The starting design is a 77-residue helical minibinder against a chromosome partitioning protein from the Rhizobium/Agrobacterium group.

Target: MTENAPHEDDFDDVAEDRFSLSVNGVADFLSMRGAKPTVSLLSPSGDDGSTASVMLARSIAELGRSVVLVDMTVSGCPTQLMAQESELAGVSDLLFGDTPFGETIHHDRLSNAHLVPQGNAPPIHTAGILERLTMVLNALADTYDTVLLEFGAADMEGVTRLLKYIDAEIVVSLPDGDGQLASETLLELRTLGYSNVVIMSGSHVADRTAA

Starting binder: MELSYRERIREVRERLRERGYSDEEFRRLEEKHRKSFEKDFDKFLEESGGSPSTEEIEEFFKKRFEKMLDEIEKILE

Predicted starting complex, target first:
Amino acid sequence: MTENAPHEDDFDDVAEDRFSLSVNGVADFLSMRGAKPTVSLLSPSGDDGSTASVMLARSIAELGRSVVLVDMTVSGCPTQLMAQESELAGVSDLLFGDTPFGETIHHDRLSNAHLVPQGNAPPIHTAGILERLTMVLNALADTYDTVLLEFGAADMEGVTRLLKYIDAEIVVSLPDGDGQLASETLLELRTLGYSNVVIMSGSHVADRTAA
Amino acid sequence: MELSYRERIREVRERLRERGYSDEEFRRLEEKHRKSFEKDFDKFLEESGGSPSTEEIEEFFKKRFEKMLDEIEKILE
């Protein structure tokens, strides 16, 4: 019955996710593979995952590629980590306001990466917002080698409505390597039609919370 | 040891700039290696039975970056 070690096969039922990588490993993978400029980052564990996504932006910039991180989180964690000032115009001001595109793009305080901060406007549940978001993302993709969309621990149903309009690579940011949360997230994405998903986590030691 | 190829990427880019290569021209040189990378990575995954460790994957990336940099550095000679 056991062709392979049974415990290693416990996660083969999500075999279409293929592998997990460190932050630098994901930066390398995206840079070498380069198929789509837009990357959707899902951080189901919350701000720890969003912090790793900021580190990913910095790692991609370190490789010499132009990169912008778009803070789509509720918490505003990427904005807090990257912005040099408070109350910067960002995503919501582009979508709901009259803020020019160039005024929402800011420099990271620690790298050559750029940031579109969370912004100050209300939520994006109104009609027509998805079309406007698509236009904004296309403009960013024409400007940058890589566009990172950090969704944080956002509601999966809301995020997947947006993902239907965004042709993007999908990365799940789980720095502590929570295997149950990873499996649940990957199964949910597969049910919604997303099968080529990369896990961004720590080293293989961090992938196991023991030891 | 863990930062050697990333520092090397930065150094090669600076040397190319001194020779008059733009960042865009560096990306064009990188592009020549991307298709070979995709094929080699797919083969690597098949040979690993679809279950390589994170360390094995990242060692594969390191070797591919170093090979690419070796070839780009021949232009600087």

All structures here, and all gains, losses and ties in binding, are computed rather than measured.

The binder sits over the target's helix around Asn24 to Arg33 and its neighbouring loops. Binder Phe37, Phe41, Leu45, Ile57, Phe61 and Phe65 cover a hydrophobic strip formed by target Phe19, Leu21, Phe29 and Met32. Polar contacts surround it: binder Tyr5 and Arg6 reach target Asp28, binder Glu58 meets target Ser22, and binder Arg27 and Glu30 pair with target Asp145 and Arg65, respectively. Each variant is built on the baseline, the best design so far.

## Variant 1: Arg27Leu + Arg34Glu

Arg27Leu + Arg34Glu seems to hurt predicted binding badly. In the baseline, binder Arg27 forms a salt bridge with target Asp145, while binder Arg34 lies against target Met32 and Arg33, near the like charge of Arg65. Glutamate might look like a better fit there, but the variant finds no reliable placement, and the blame cannot be divided between the changes.

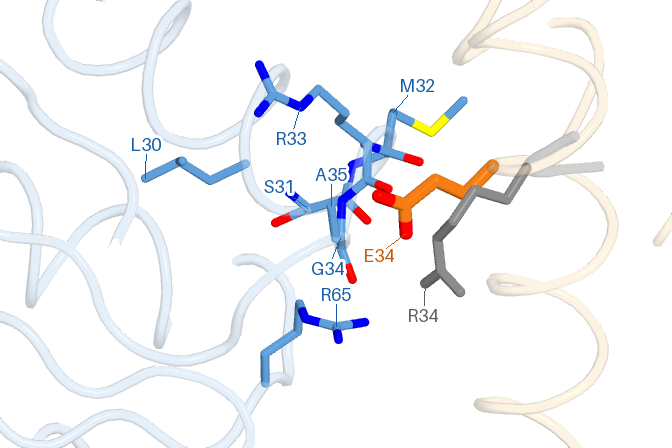
Arg34Glu overlaid on the baseline pose near target Met32, Arg33 and Arg65, with the old side chain gray, the new one orange and target residues blue. Throughout, dashed lines are the polar contacts of just the one model drawn; the text counts only contacts that most of the models share.

## Variant 2: Phe61Leu

Next to the baseline, Phe61Leu is predicted to bind better. On the binder's third helix, phenylalanine touches target Leu21, Gly25, Asp28 and Phe29, whereas leucine keeps only Asp28 and Phe29. However, binder Phe37 now reaches target Phe29, and binder Glu38 gains a salt bridge to target Arg33. The smaller side chain may let the second helix settle closer. Leu61 is kept.

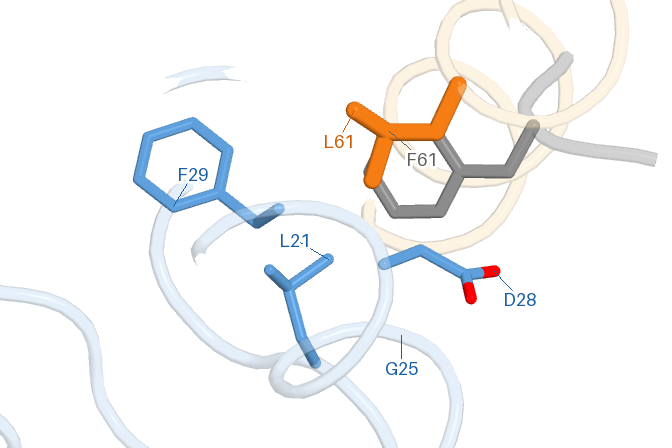
Phe61Leu beside target Leu21, Gly25, Asp28 and Phe29.

## Variant 3: Tyr5Lys

The model estimates that Tyr5Lys diminishes binding. On the binder's first helix, tyrosine both rests against target Asp28 and hydrogen-bonds to it. Lysine substitutes a salt bridge, and neighbouring Arg6 loses its hold on target Asn24. The ring probably offers support that a flexible charged chain cannot.

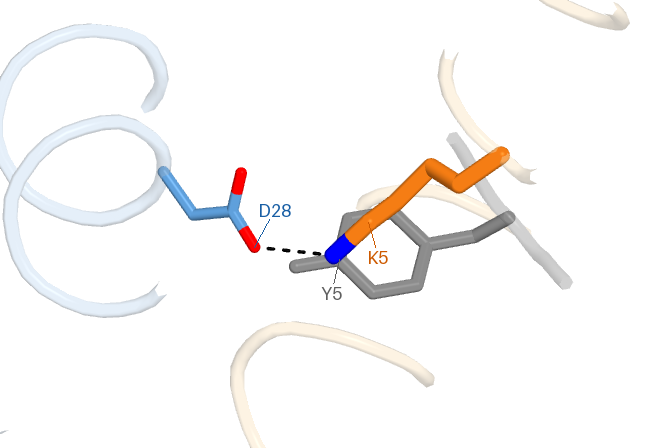
Tyr5Lys beside target Asp28.

## Variant 4: Arg34Gln

Predicted binding under Arg34Gln is severely impaired. The binder's arginine runs along target Met32, Arg33 and Gly34, and with glutamine no dependable pose emerges. Its long side chain apparently matters more than any repulsion from target Arg65, which could also help explain variant 1.

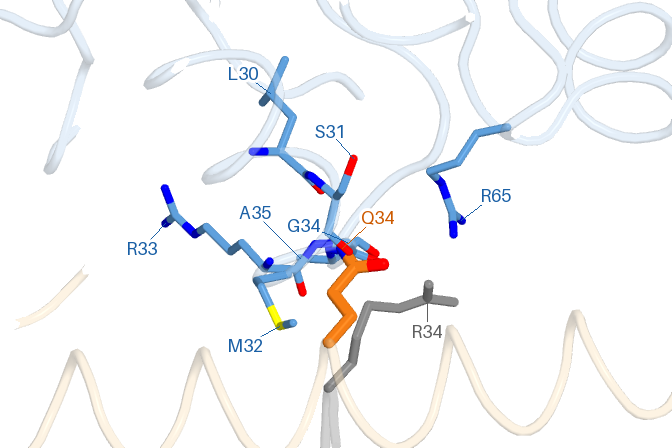
Arg34Gln overlaid on the baseline pose near target Met32, Arg33, Gly34 and Arg65.

## Variant 5: Ser53Gln

Computed affinity after Ser53Gln stands about level with the baseline. Neither side chain makes lasting contact with the target from this binder loop, so the tie is unsurprising. Ser53 stays.

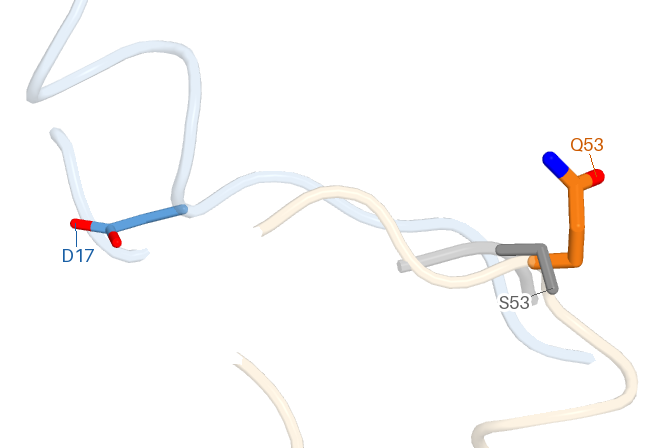
Ser53Gln with target Asp17.

## Variant 6: Phe65Tyr

Phe65Tyr seems to help predicted binding. Either ring on the binder's third helix contacts target Asp28, Met32 and Leu63, and the added hydroxyl has no evident partner. The gain may be indirect, since binder Arg34 picks up a hydrogen bond to the backbone of target Gly34. Tyr65 joins the baseline.

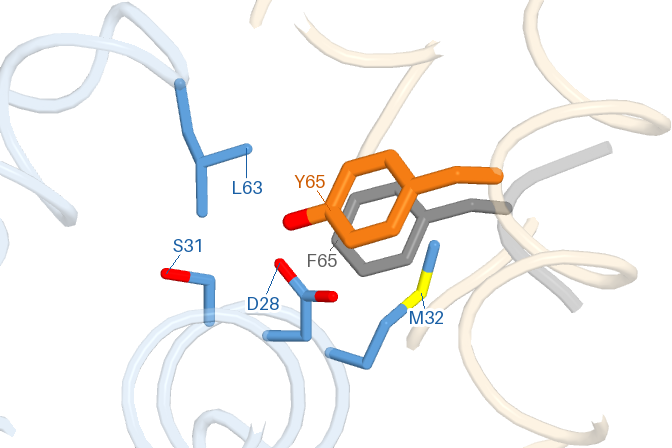
Phe65Tyr among target Asp28, Ser31, Met32 and Leu63.

## Variant 7: Arg6Asn + Phe37Thr

Compared with the baseline, Arg6Asn + Phe37Thr is predicted to bind far worse. Binder Arg6 normally forms salt bridges with target Asp28 and Glu62, hydrogen-bonds to Asn24 and Ser59, and leans on Leu63. Binder Phe37 covers target Phe29, Met32 and Arg33. With both shortened, the binder cannot be reliably placed, and either loss could be responsible.

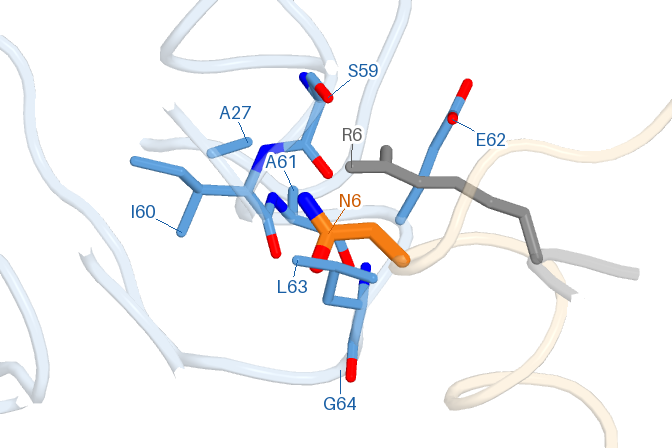
Arg6Asn overlaid on the baseline pose near target Ser59, Glu62 and Leu63.

## Variant 8: Glu47Ser

By the model's estimate, Glu47Ser leaves binding essentially unchanged. This position on the binder's second helix has no steady partner before or after. A salt bridge appears between binder Arg10 and target Glu62 without apparent benefit, and Glu47 stays.

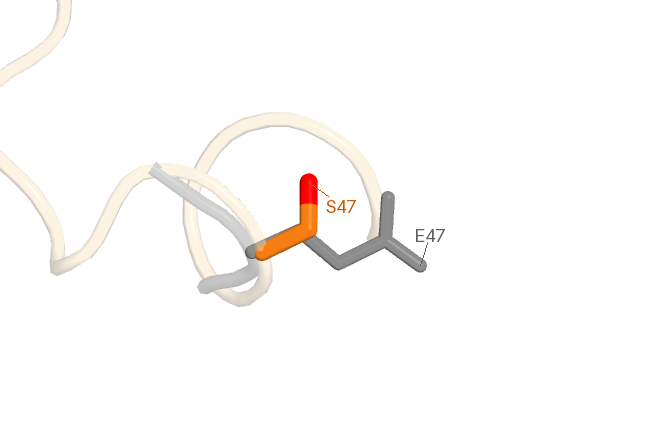
Glu47Ser, with no target residue close enough to draw.

## Variant 9: Glu38Leu

With Glu38Leu, predicted binding is sharply impaired. Leucine only grazes target Arg33, where the binder's glutamate makes a salt bridge, and binder Arg64 also slips off target Met32. Taking away Arg33's acidic partner is the likeliest cause.

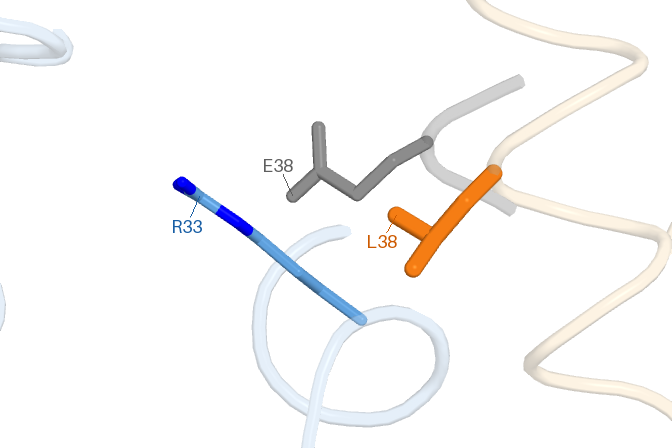
Glu38Leu beside target Arg33, with the old binder overlaid on the new pose.

## Variant 10: Phe37Gln

Expected affinity after Phe37Gln falls far below the baseline. The binder loses the ring that covers target Phe29, Met32 and Arg33, and no convincing pose remains. Polar side chains appear to suit this greasy patch poorly, so the threonine in variant 7 may have been damaging enough by itself.

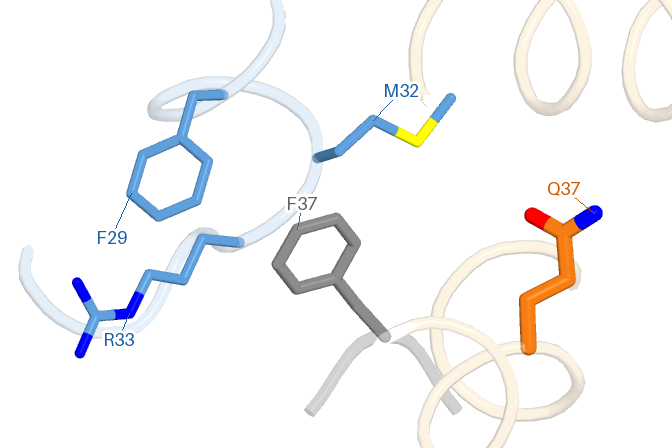
Phe37Gln overlaid on the baseline pose near target Phe29, Met32 and Arg33.

## Variant 11: Arg6Ser

Arg6Ser appears to hurt predicted binding. The binder's serine touches only target Glu62, giving up arginine's salt bridges and hydrogen bonds. Like the asparagine tried earlier, it lacks the reach and charge to span target Asp28 and Glu62, which probably explains the drop.

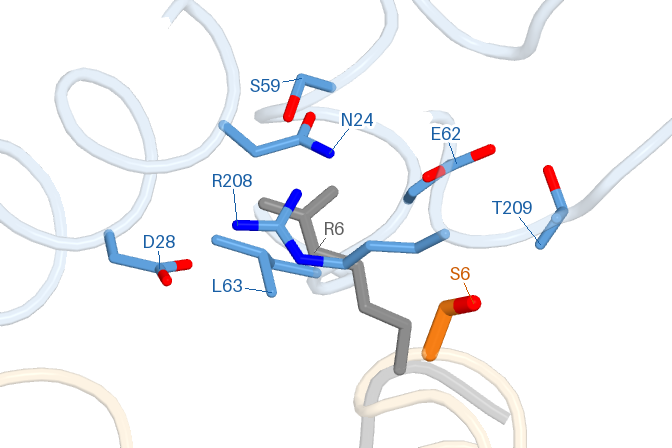
Arg6Ser near target Asn24, Asp28, Ser59, Glu62 and Leu63.

## Variant 12: Glu30Gln + Gly50Asn

Against the baseline, Glu30Gln + Gly50Asn is predicted to bind better. Binder position 30 trades its salt bridge with target Arg65 for hydrogen bonds to Arg65 and the Leu63 backbone; an amide can donate such bonds as well as accept them. Binder Glu31 takes over the salt bridge and Arg34 now touches target Arg65, although binder Arg64 leaves target Met32. Binder loop position 50 makes no lasting contact either way, but neither change is tested alone. Both are kept.

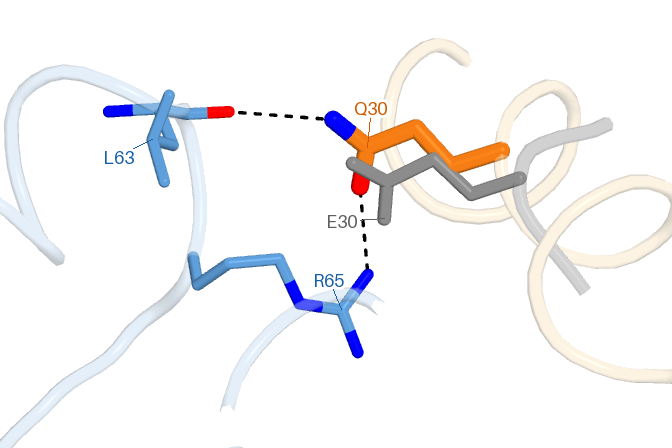
Glu30Gln beside target Leu63 and Arg65.

## Variant 13: Arg13Gln

The model estimates that Arg13Gln boosts binding. Arginine on the binder's first helix rests against target Gly64, while glutamine only brushes Glu62 and Gly64. These contacts do not explain the gain. Gln13 is carried forward.

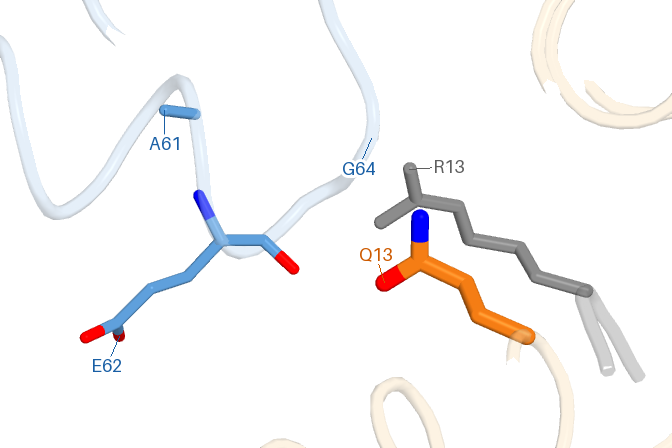
Arg13Gln near target Ala61, Glu62 and Gly64.

## Variant 14: Glu38Asp + Pro52Ala

Predicted binding under Glu38Asp + Pro52Ala is roughly preserved. The binder's shorter aspartate loses some packing against target Arg33 but keeps the salt bridge, and binder Arg34 adds a hydrogen bond to that residue's backbone. Binder loop position 52 has no steady contact. Alongside Glu38Leu, this suggests that charge matters more than length at 38. Neither change is kept.

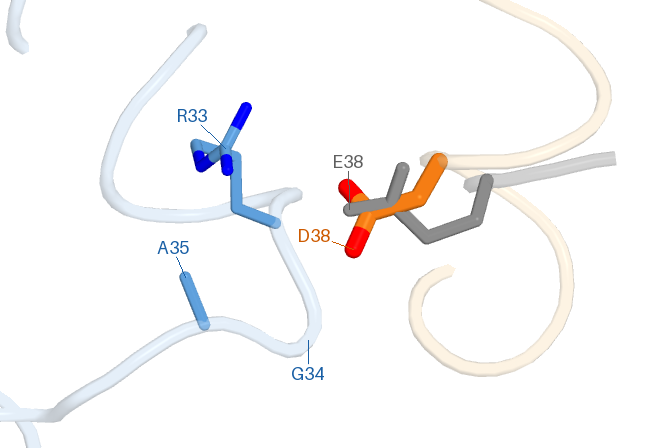
Glu38Asp beside target Arg33, Gly34 and Ala35.

## Variant 15: Glu31Asp + Ser53Thr

Computed affinity after Glu31Asp + Ser53Thr stands above the baseline. Either acid at binder position 31 pairs with target Arg65, and binder position 53 still has no lasting partner. A shorter acid might lose less flexibility on binding, but the contacts reveal neither the cause nor which change helps. Both are adopted.

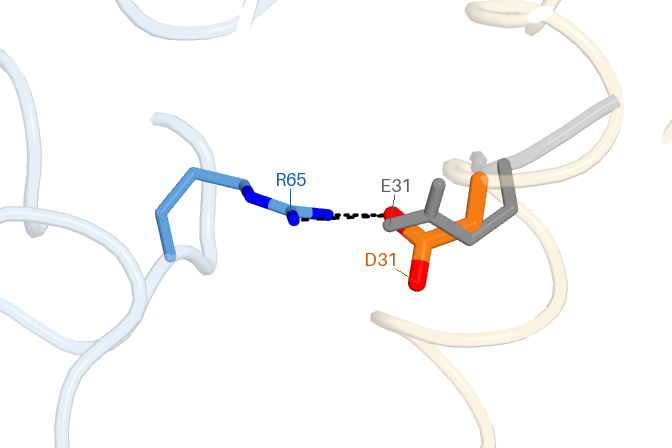
Glu31Asp beside target Arg65.

## Variant 16: Glu58Met

Glu58Met seems to hurt predicted binding heavily. Glutamate on the binder's third helix lies against target Leu21 and Gly25 and hydrogen-bonds to both the backbone and side chain of Ser22. Methionine is a poor substitute for those bonds, which may be why the variant has no trustworthy pose.

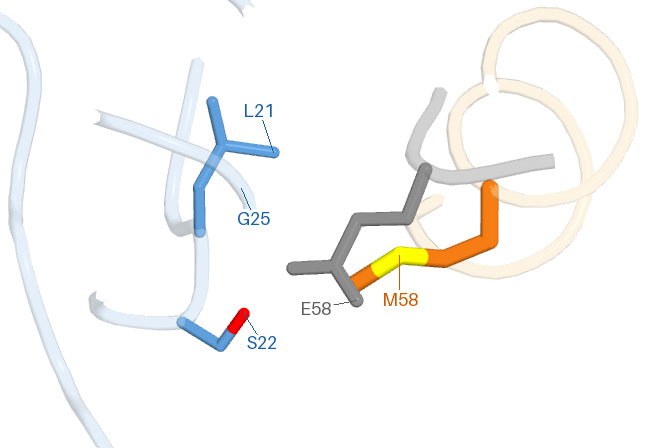
Glu58Met overlaid on the baseline pose near target Leu21, Ser22 and Gly25.

## Variant 17: Phe26Val

Next to the baseline, Phe26Val is predicted to bind much worse. The binder's phenylalanine rests on target Gly64, which valine no longer reaches steadily. Binder Arg27 also loses its contacts along target Gly64 to Ser66, including a backbone hydrogen bond. New bonds from binder Gln13 and Tyr65 to the backbones of target Leu63 and Asp28 do not compensate. The ring likely helps seat the second helix against this loop.

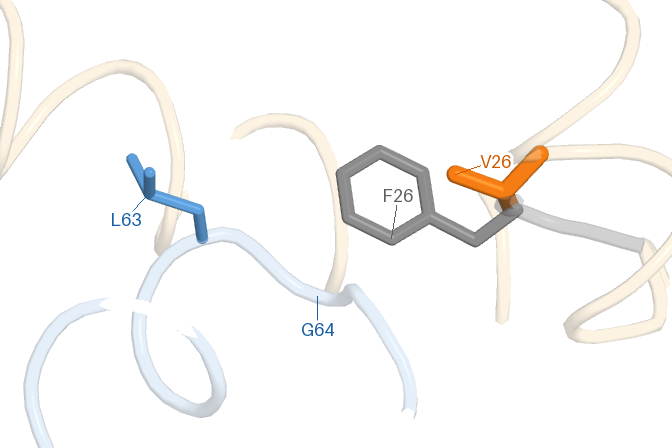
Phe26Val beside target Leu63 and Gly64.

## What this target wants

The best design is variant 15, which carries Arg13Gln + Glu30Gln + Glu31Asp + Gly50Asn + Ser53Thr + Phe61Leu + Phe65Tyr. It is predicted to bind far better than the start, with a confidently modelled interface.

Final binder: MELSYRERIREVQERLRERGYSDEEFRRLQDKHRKSFEKDFDKFLEESGNSPTTEEIEEFLKKRYEKMLDEIEKILE

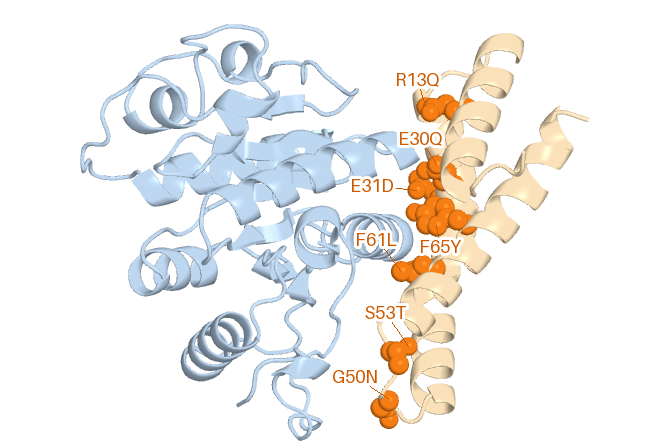
The whole final complex, with the target pale blue, the binder pale orange and side chains that differ from the start as orange spheres.

The predictions favor hydrophobic cover over target Phe19, Leu21, Phe29 and Met32: phenylalanine at binder 37, the smaller leucine at 61 and tyrosine at 65. Binder Phe41, Leu45 and Ile57 complete this surface but are untested. Rings are also preferred at binder 5, against target Asp28, and at 26, against target Gly64.

Around that core, they favor binder Arg6 spanning target Asp28 and Glu62, Glu58 bonding to target Ser22, an acid at 38 facing target Arg33, and the long Arg34 beside target Met32. Glutamine is preferred at binder 13, and Gln30 and Asp31 appear to suit target Arg65, though each arrives with a second change. Binder loop positions 50, 52 and 53 look tolerant.

The changes to avoid, on these predictions, are polar replacements for binder Phe37, hydrophobic replacements for Glu38 or Glu58, shortening Arg6 or Phe26, trading Tyr5's ring for a charge, and removing Arg34 just because it sits near another positive residue.